Antibody Fv designs against the hypervirulence associated protein TUDOR domain-containing protein

Target sequence: MSSPKYMEGQKVEYHPIGGEHSSRTSTSTGKIIRVITEPDAAGSARVTVNASPHDPRYEIENDNTGKRSAVKEDNIERAIE

Starting Fv, with heavy chain (HC) and light chain (LC) each numbered sequentially: VH: EVQLQESGPSLVKPSQTLSLTCSVTGDSIKDSDWSWIRKFPGNKLEYMGYIDDEDITNYHPSLKSRISITRDTSKNQYYLQLNSVTTEDTATYYCARGEPYYWGQGTSVTVSS VL: DIVLTQSPATLSVTPGDSVSLSCRASQSISKDLHWYQQKSHESPRLLIKYAYLLESGIPSRFSGSGSGTDFTLSINSVETEDFGMYFCQQDKQLPLTFGGGTKLEIK

Structure prediction before any mutation:
């Protein structure tokens, strides 16, 4: 089994919305509250994300707004603390 | 730092519309979800709904036909309208930021003839 | 709707006792369970997010645990300011729902 690159409880810098290149200048910080490895509803809008062990989603609570987003691993720039 | 304060009538007659205001200080309402919750006699809490930063609303299904939540970002206020009230709508009403993390002080509303 | 059942309804204790409050969900809510305290004449105050994350400014005698359907709020050595109502709340699924509350009162 592959392991997700990031784990629950990590603080990260990430792109809440958009693709890898469309969000290069707009990042946020937040805490990963769950790593999703199977299809599940996620984020404040409760949209089903089609996650799998090889394509996980990270549900992150934004530090500034408290809103949740579920993002692909590529949308996380780096762990911070 | 963010403070929420409810205001409005404490007494409303059956069949009328309950209108409440939440005044927010210490931060802008532009960027978060803003909620209304009520607490019935007997300590039962009901999440009524929210309005988000794009003016999209989500309401409790049991209230959907008679609830309206709106906001005025220039006044840093958001509002509850609950139509056609009955005595069963007697409660303490709270505004709150988020889903919900941070609550206002609450305002008591009695629906009575 | 997801029903949250809190027990006991009332818990009478002496300051210094350690206590546990239960919240049970009617279906799995993962860790999307938050705990609030409401003292007399005050608004609810967030204690714990996501079953176990202690909110800033909350004393370390408060802790939370659980996942899925069974959740616990623990208070190690109750202090006099801890008496009041405790509510759990889920945000896994709309509509958001609250438990019926546990009243923590002085014996």
């Amino acid at each position: 089994m592959s392991s997700p690159k990031y784990m629950e409880g990590q603080k990260v810098e990430y792109h809440p919305i958009g693709g890898e290149h469309s969000s290069r200048t707009s990042t946020s910080t937040g805490k990963i509250i769950r790593v999703i490895t199977e299809p599940d509803a996620a984020g404040s809008a409760r949209v089903t994300v089609n996650a799998s062990p090889h394509d996980p989603r990270y549900e992150i609570e934004n530090d500034n707004t408290g809103k949740r987003s579920a993002v692909k691993e590529d949308n996380i720039e780096r762990a911070i603390e | 730092e963010v403070q929420l304060q409810e205001s409005g009538p404490s007494l409303v007659k059956p069949s009328q519309t309950l209108s409440l205001t939440c005044s927010v200080t210490g931060d802008s309402i532009k960027d978060s979800d803003w909620s209304w919750i009520r607490k019935f006699p007997g300590n039962k809490l009901e999440y009524m709904g929210y309005i988000d930063d794009e003016d999209i609303t989500n309401y409790h299904p049991s209230l959907k036909s008679r609830i309206s939540i709106t906001r005025d970002t220039s006044k840093n206020q958001y509002y509850l309208q609950l139509n056609s009230v009955t005595t069963e709508d007697t409660a303490t009403y709270y505004c709150a930021r988020g889903e919900p993390y941070y609550w206002g002080q609450g305002t008591s509303v009695t629906v009575s003839s | 709707d997801i029903v949250l059942t809190q027990s006991p309804a009332t818990l009478s204790v002496t300051p210094g006792d350690s206590v546990s409050l239960s919240c049970r969900a009617s279906q799995s809510i993962s860790k999307d369970l938050h705990w609030y305290q409401q003292k007399s004449h005050e608004s609810p105050r967030l204690l714990i997010k996501y079953a176990y994350l202690l909110e800033s400014g909350i004393p370390s005698r408060f802790s939370g645990s659980g996942s899925g359907t069974d959740f616990t709020l623990s208070i190690n050595s109750v202090e006099t300011e801890d008496f009041g109502m405790y509510f759990c709340q889920q945000d896994k699924q709309l509509p958001l729902t609250f438990g019926g509350g546990t009243k923590l009162e002085i014996k």

All structures and binding changes here were predicted by a computational model, and none was measured.

Design 1. The edits were LC S30R, L94P and L96F. L94 had rested against target R46, while S30 only grazed target R34 and L96 grazed R46. The predicted effect was a tighter hold on the target, and this design became the parent for further edits. LC R30 packed against target R34 despite their like charges and took over a salt bridge to target D40 from LC K92, whose backbone now hydrogen-bonded to target R46. LC P94 and F96 both lay against R46, while LC Y52 gained a hydrogen bond to target E8 and LC L53 met target K31. An aromatic ring suits arginine's flat, charged end, but no edit could be credited alone.

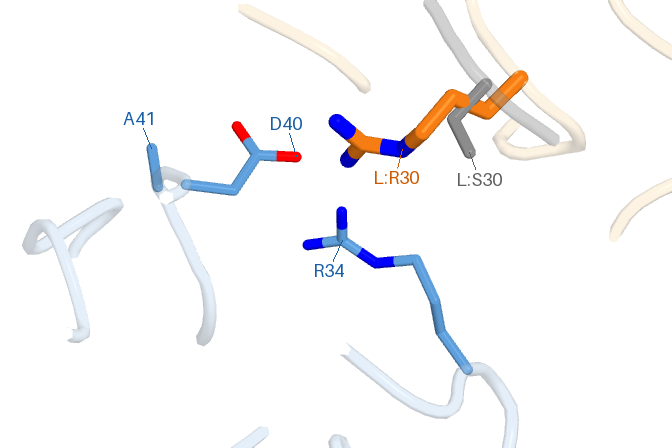
LC S30R near target R34, D40 and A41, with the old side chain gray, the new one orange and target residues blue. In every panel, a dashed line is a polar contact in that particular model; the description keeps to bonds found in a majority of the models.

Design 2. HC D33E and LC D32Y replaced aspartates that formed salt bridges with target K67 and R68, respectively. The pair was predicted to weaken the interaction. HC E33 only brushed target S44. LC Y32 hydrogen-bonded to target R34 and E59 and lay against E59 and R68, which apparently did not make up for two lost charge pairs.

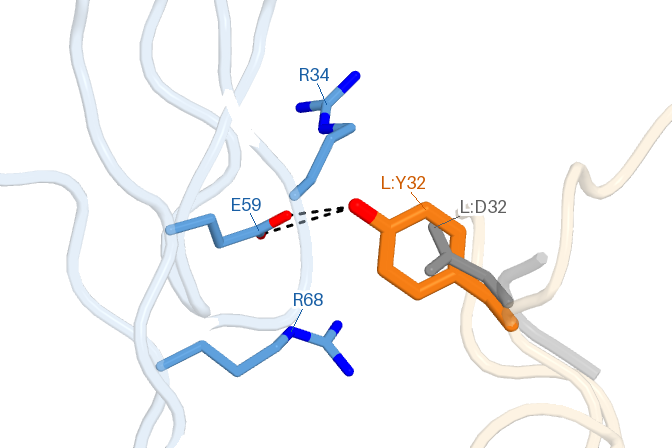
LC D32Y with target R34, E59 and R68.

Design 3. LC D32G and D91S changed two salt-bridge partners of target R68; the D91 backbone also bonded to target R46 and R68. Against the parent, the variant lost heavily on predicted affinity. It could not be placed reliably on the target, plausibly because R68 needed that negative charge.

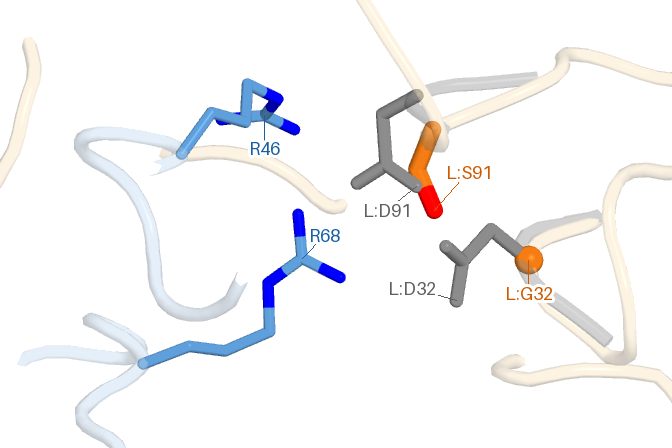
LC D91S and D32G laid onto the parent's pose, with target R46 and R68.

Design 4. LC R30S reverted the residue touching target R34 and D40, and LC K92R changed one whose backbone bonded to target R46. The result was modelled as a looser binder than the parent. LC S30 hydrogen-bonded to R34, while LC R92 kept the R46 bond, paired with D40 and bonded to the target A41 backbone. However, R92 sat near positive R34, and HC R97 and Y101 lost their bonds to target N64 and E61, which may have outweighed the gains.

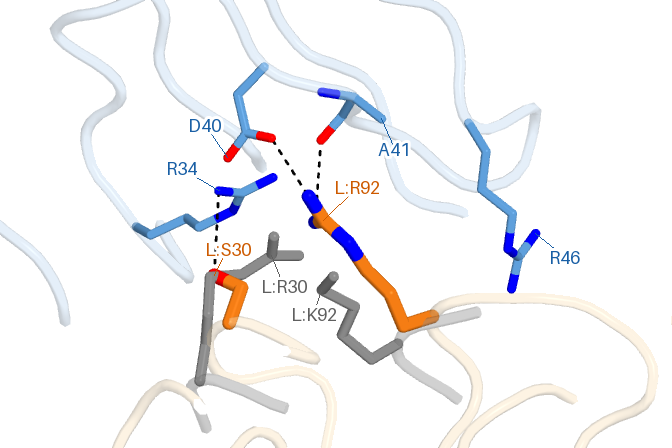
LC K92R and R30S with target R34, D40, A41 and R46.

Design 5. The edits were LC Y52R and L54R. Y52 had hydrogen-bonded to target E8, and L54 had no lasting contact. The computed hold on the target became looser. Neither arginine settled on the target, and LC L53 came away from target K31. A positive charge near E8 seemingly did not replace the tyrosine's contact.

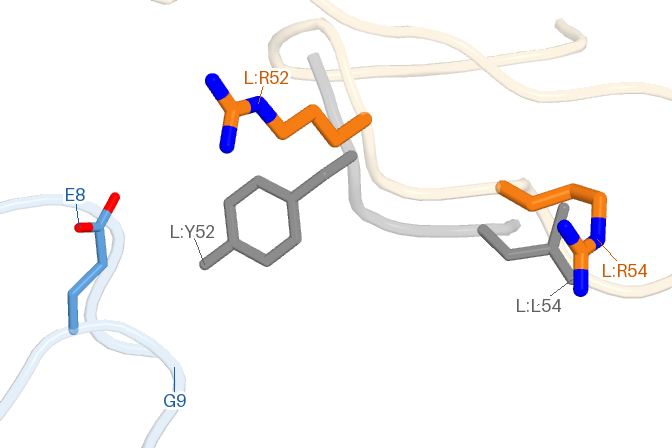
LC Y52R and L54R with target E8 and G9.

Design 6. LC R30Y replaced the partner of target R34 and D40, and LC K92S the lysine whose backbone bonded to target R46. Together they were predicted to weaken the interaction greatly. No dependable complex emerged. One possible cause was the removal of both positive side chains that had paired with D40 in earlier models.

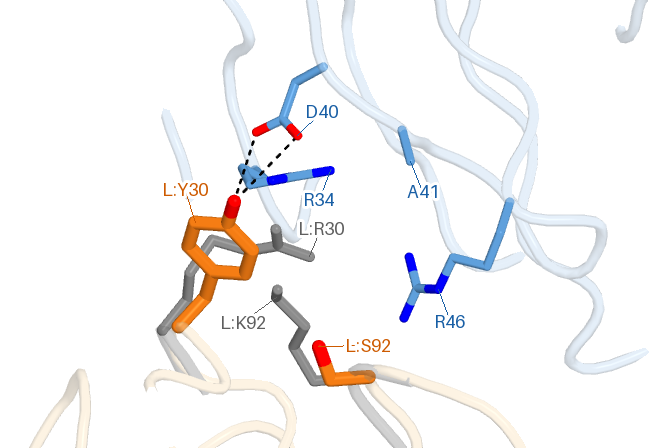
LC R30Y and K92S with target R34, D40, A41 and R46.

Design 7. LC K92R and F96P altered two residues touching target R46, through backbone and ring respectively. The variant fell far behind the parent on expected affinity, and its position on the target was uncertain. K92R had allowed a defined complex in design 4, so suspicion fell on the proline, which removed the ring and may have distorted the loop.

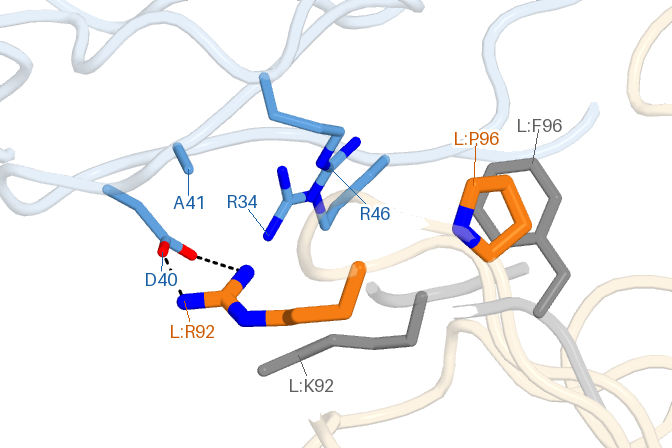
LC K92R and F96P with target R34, D40, A41 and R46.

Design 8. LC R30E reversed the charge facing target R34 and D40, and LC F96Q replaced the ring against target R46. This gave a far looser predicted binder than the parent. The model found no convincing arrangement, so repulsion from D40 and lost packing at R46 remained only likely explanations.

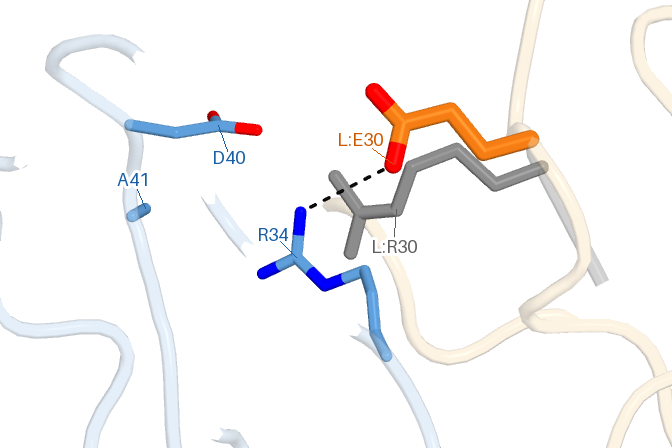
LC R30E with target R34, D40 and A41.

Design 9. The edits were HC D53W and LC R30L, at residues paired with target K67 and D40, respectively. The predicted hold was much looser, and no contacts could be assigned with confidence. Hydrophobic side chains cannot form either salt bridge, which probably mattered on so charged a surface.

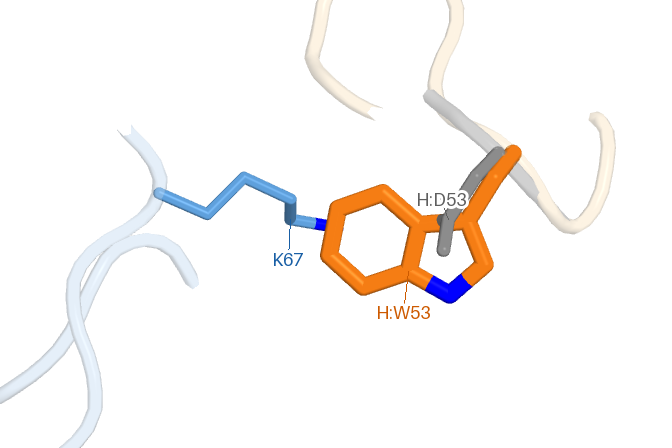
HC D53W laid onto the parent's pose, with target K67.

Design 10. LC Y50E came with LC Q93E. Y50 had nestled against target I33, E61 and R68 and hydrogen-bonded to E61, whereas Q93 hardly reached target R46. The edits sharply weakened the computed interaction and left the binding geometry unresolved. Losing the ring and putting an acid beside E61 were plausible causes.

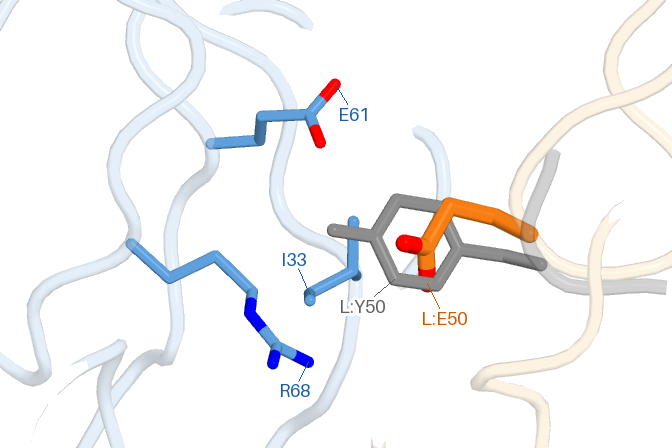
LC Y50E laid onto the parent's pose, with target I33, E61 and R68.

Design 11. LC R30S and F96I replaced the arginine at target R34 and D40 and the ring at target R46. Against the parent, the variant lost by a wide margin on modelled affinity. Neither new residue kept a stable contact, although LC K92 returned to D40 and HC E99 bonded to target S44. Hydrophobicity alone seemed insufficient at LC position 96, though that edit was not tested separately.

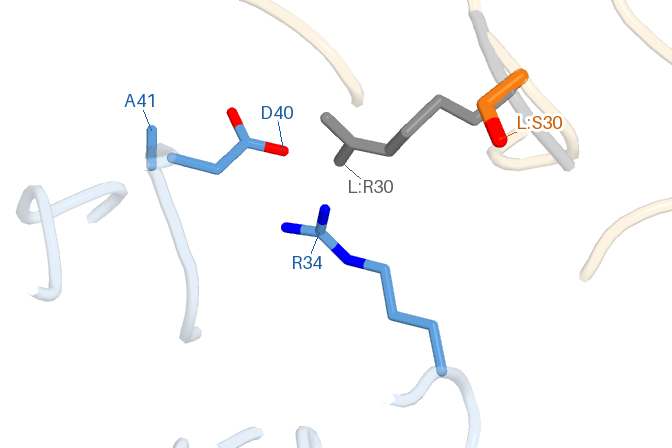
LC R30S with target R34, D40 and A41.

Design 12. HC R97N changed a residue bonded to the target N64 backbone, and LC D91F one that held target R68 by a salt bridge and R46 and R68 through its backbone. The resulting binder was predicted to be far looser than the parent. HC N97 merely skimmed target T65, and LC F91 lay against R68 without balancing its charge. Salt bridges from HC E99 to target R46 and from LC K31 to target E8 also disappeared, suggesting a wider disturbance.

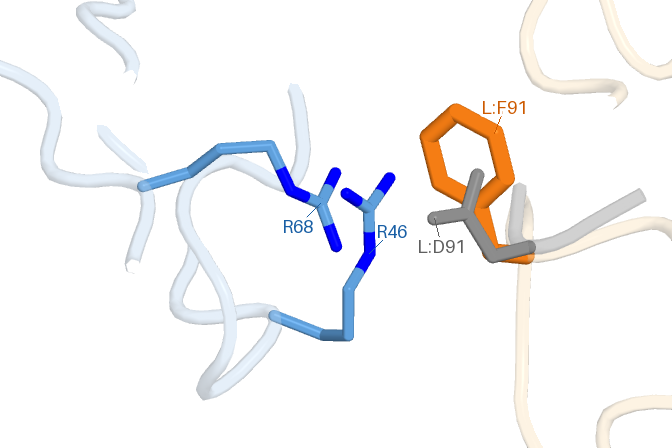
LC D91F with target R46 and R68.

Design 13. The edits were HC S32Y and Y101L. S32 had lightly touched target T65, and Y101 had packed against and hydrogen-bonded to target E61. The expected hold became much looser, with no trustworthy placement of the Fv. The bulky new tyrosine may have crowded the target loop around T65, while leucine could not supply the hydrogen bond.

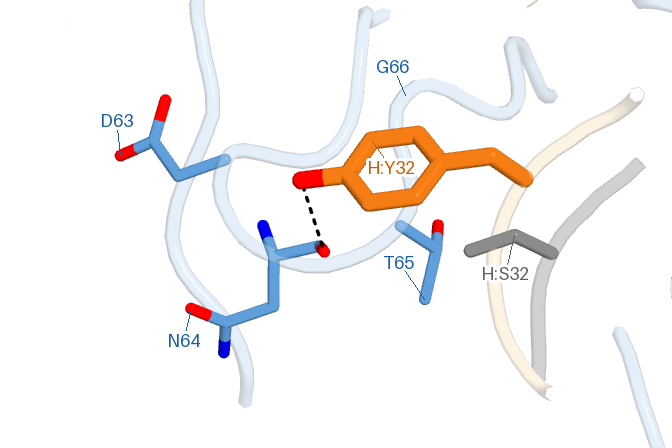
HC S32Y with target D63, N64, T65 and G66.

Design 14. LC L53M and Q93A replaced a leucine resting on target K31 and a glutamine in marginal contact with target R46. The pair was predicted to strengthen the interaction, and this design became the parent. LC M53 reached target I33 as well as K31, while LC A93 made no lasting contact. LC Y52 packed against target E8 and HC S32 bonded to the target T65 backbone, although HC Y101 left target E61 and LC K92 lost its bond to R46. Methionine's longer, flexible chain may have fitted better, but its contribution was not isolated.

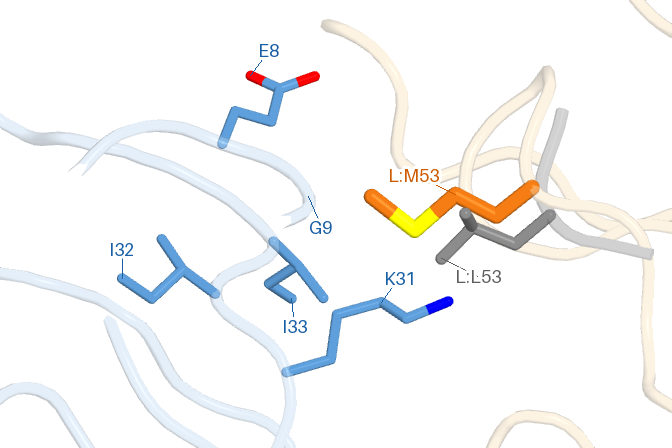
LC L53M with target E8, G9, K31, I32 and I33.

Design 15. HC D33Y and LC D32T replaced acids paired with target K67 and R68, respectively. The variant trailed the new parent by a long way on predicted affinity. HC Y33 lay along K67, and LC T32 scarcely met R68. As in design 2, both salt bridges were gone, which was the likely cost.

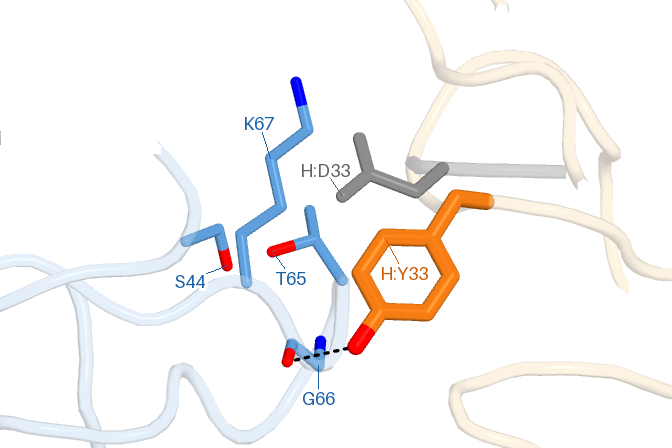
HC D33Y with target S44, T65, G66 and K67.

Design 16. HC D52N was combined with LC Y50M and D91E. D52 had grazed target K67, Y50 had contacted target I33, E61 and R68, and D91 had engaged target R46 and R68. The result was computed to be a much looser binder than the parent, and its contacts could not be established. Methionine lacks tyrosine's ring and hydroxyl, and glutamate may have held its charge too far out for R68.

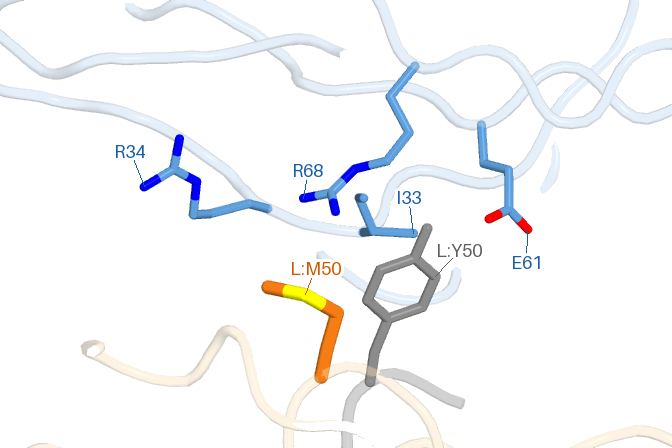
LC Y50M with target I33, R34, E61 and R68.

Design 17. The edits were HC G98T and LC L54R, at positions with no persistent target contact. The predicted hold was tighter, and both were kept. Neither new residue engaged the target, but HC D33 gained packing against target K67 and LC K92 recovered its backbone bond to target R46. Direct contacts did not explain the gain. Threonine may have stiffened CDR-H3, although L54R, also present in the weaker design 5, was never tested alone.

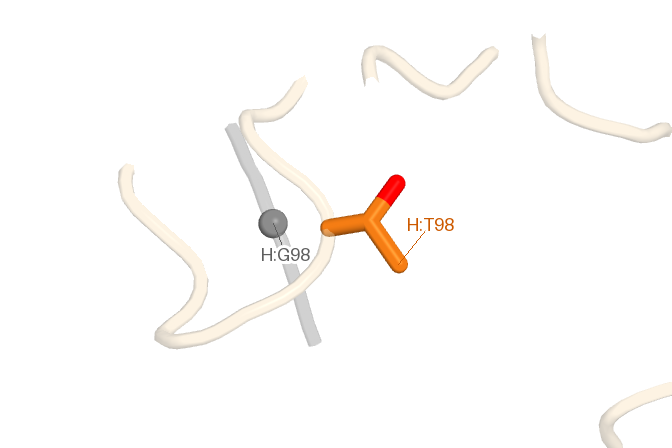
HC G98T, with no target residue close enough to be drawn.

Design 17 was the best overall, with a confidently modelled interface and far better predicted binding than the start. It carried HC G98T and LC S30R, L53M, L54R, Q93A, L94P and L96F.

Final sequence: VH: EVQLQESGPSLVKPSQTLSLTCSVTGDSIKDSDWSWIRKFPGNKLEYMGYIDDEDITNYHPSLKSRISITRDTSKNQYYLQLNSVTTEDTATYYCARTEPYYWGQGTSVTVSS VL: DIVLTQSPATLSVTPGDSVSLSCRASQSIRKDLHWYQQKSHESPRLLIKYAYMRESGIPSRFSGSGSGTDFTLSINSVETEDFGMYFCQQDKAPPFTFGGGTKLEIK

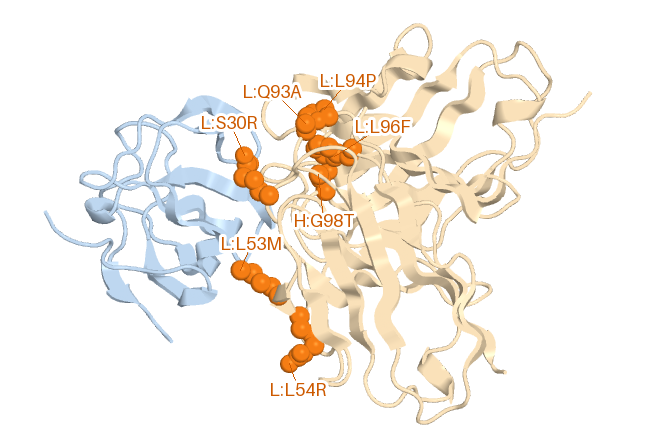
The whole final complex, with the target pale blue, the binder pale orange and side chains that differ from the start as orange spheres.

The predictions favored acids facing the target's basic residues: HC D33 and D53 at target K67, LC D32 and D91 at target R68, and HC E99 at target R46 and R68. In return, basic LC R30, K31 and K49 met target D40, E8 and E61, respectively. Packing came from aromatic LC Y50 against target I33, E61 and R68, LC F96 against target R46 and LC Y52 against target E8, with flexible LC M53 across target K31 and I33. A small HC S32, together with HC R97, supplied hydrogen bonds to the backbone of the target's N64–T65 loop.

Because edits always came in groups, preferences at single positions remained inferences. The predictions argued against neutralizing or lengthening the paired aspartates, removing the positive charge at LC 30, giving up the rings at LC 50, 52 or 96, and adding bulk at HC 32.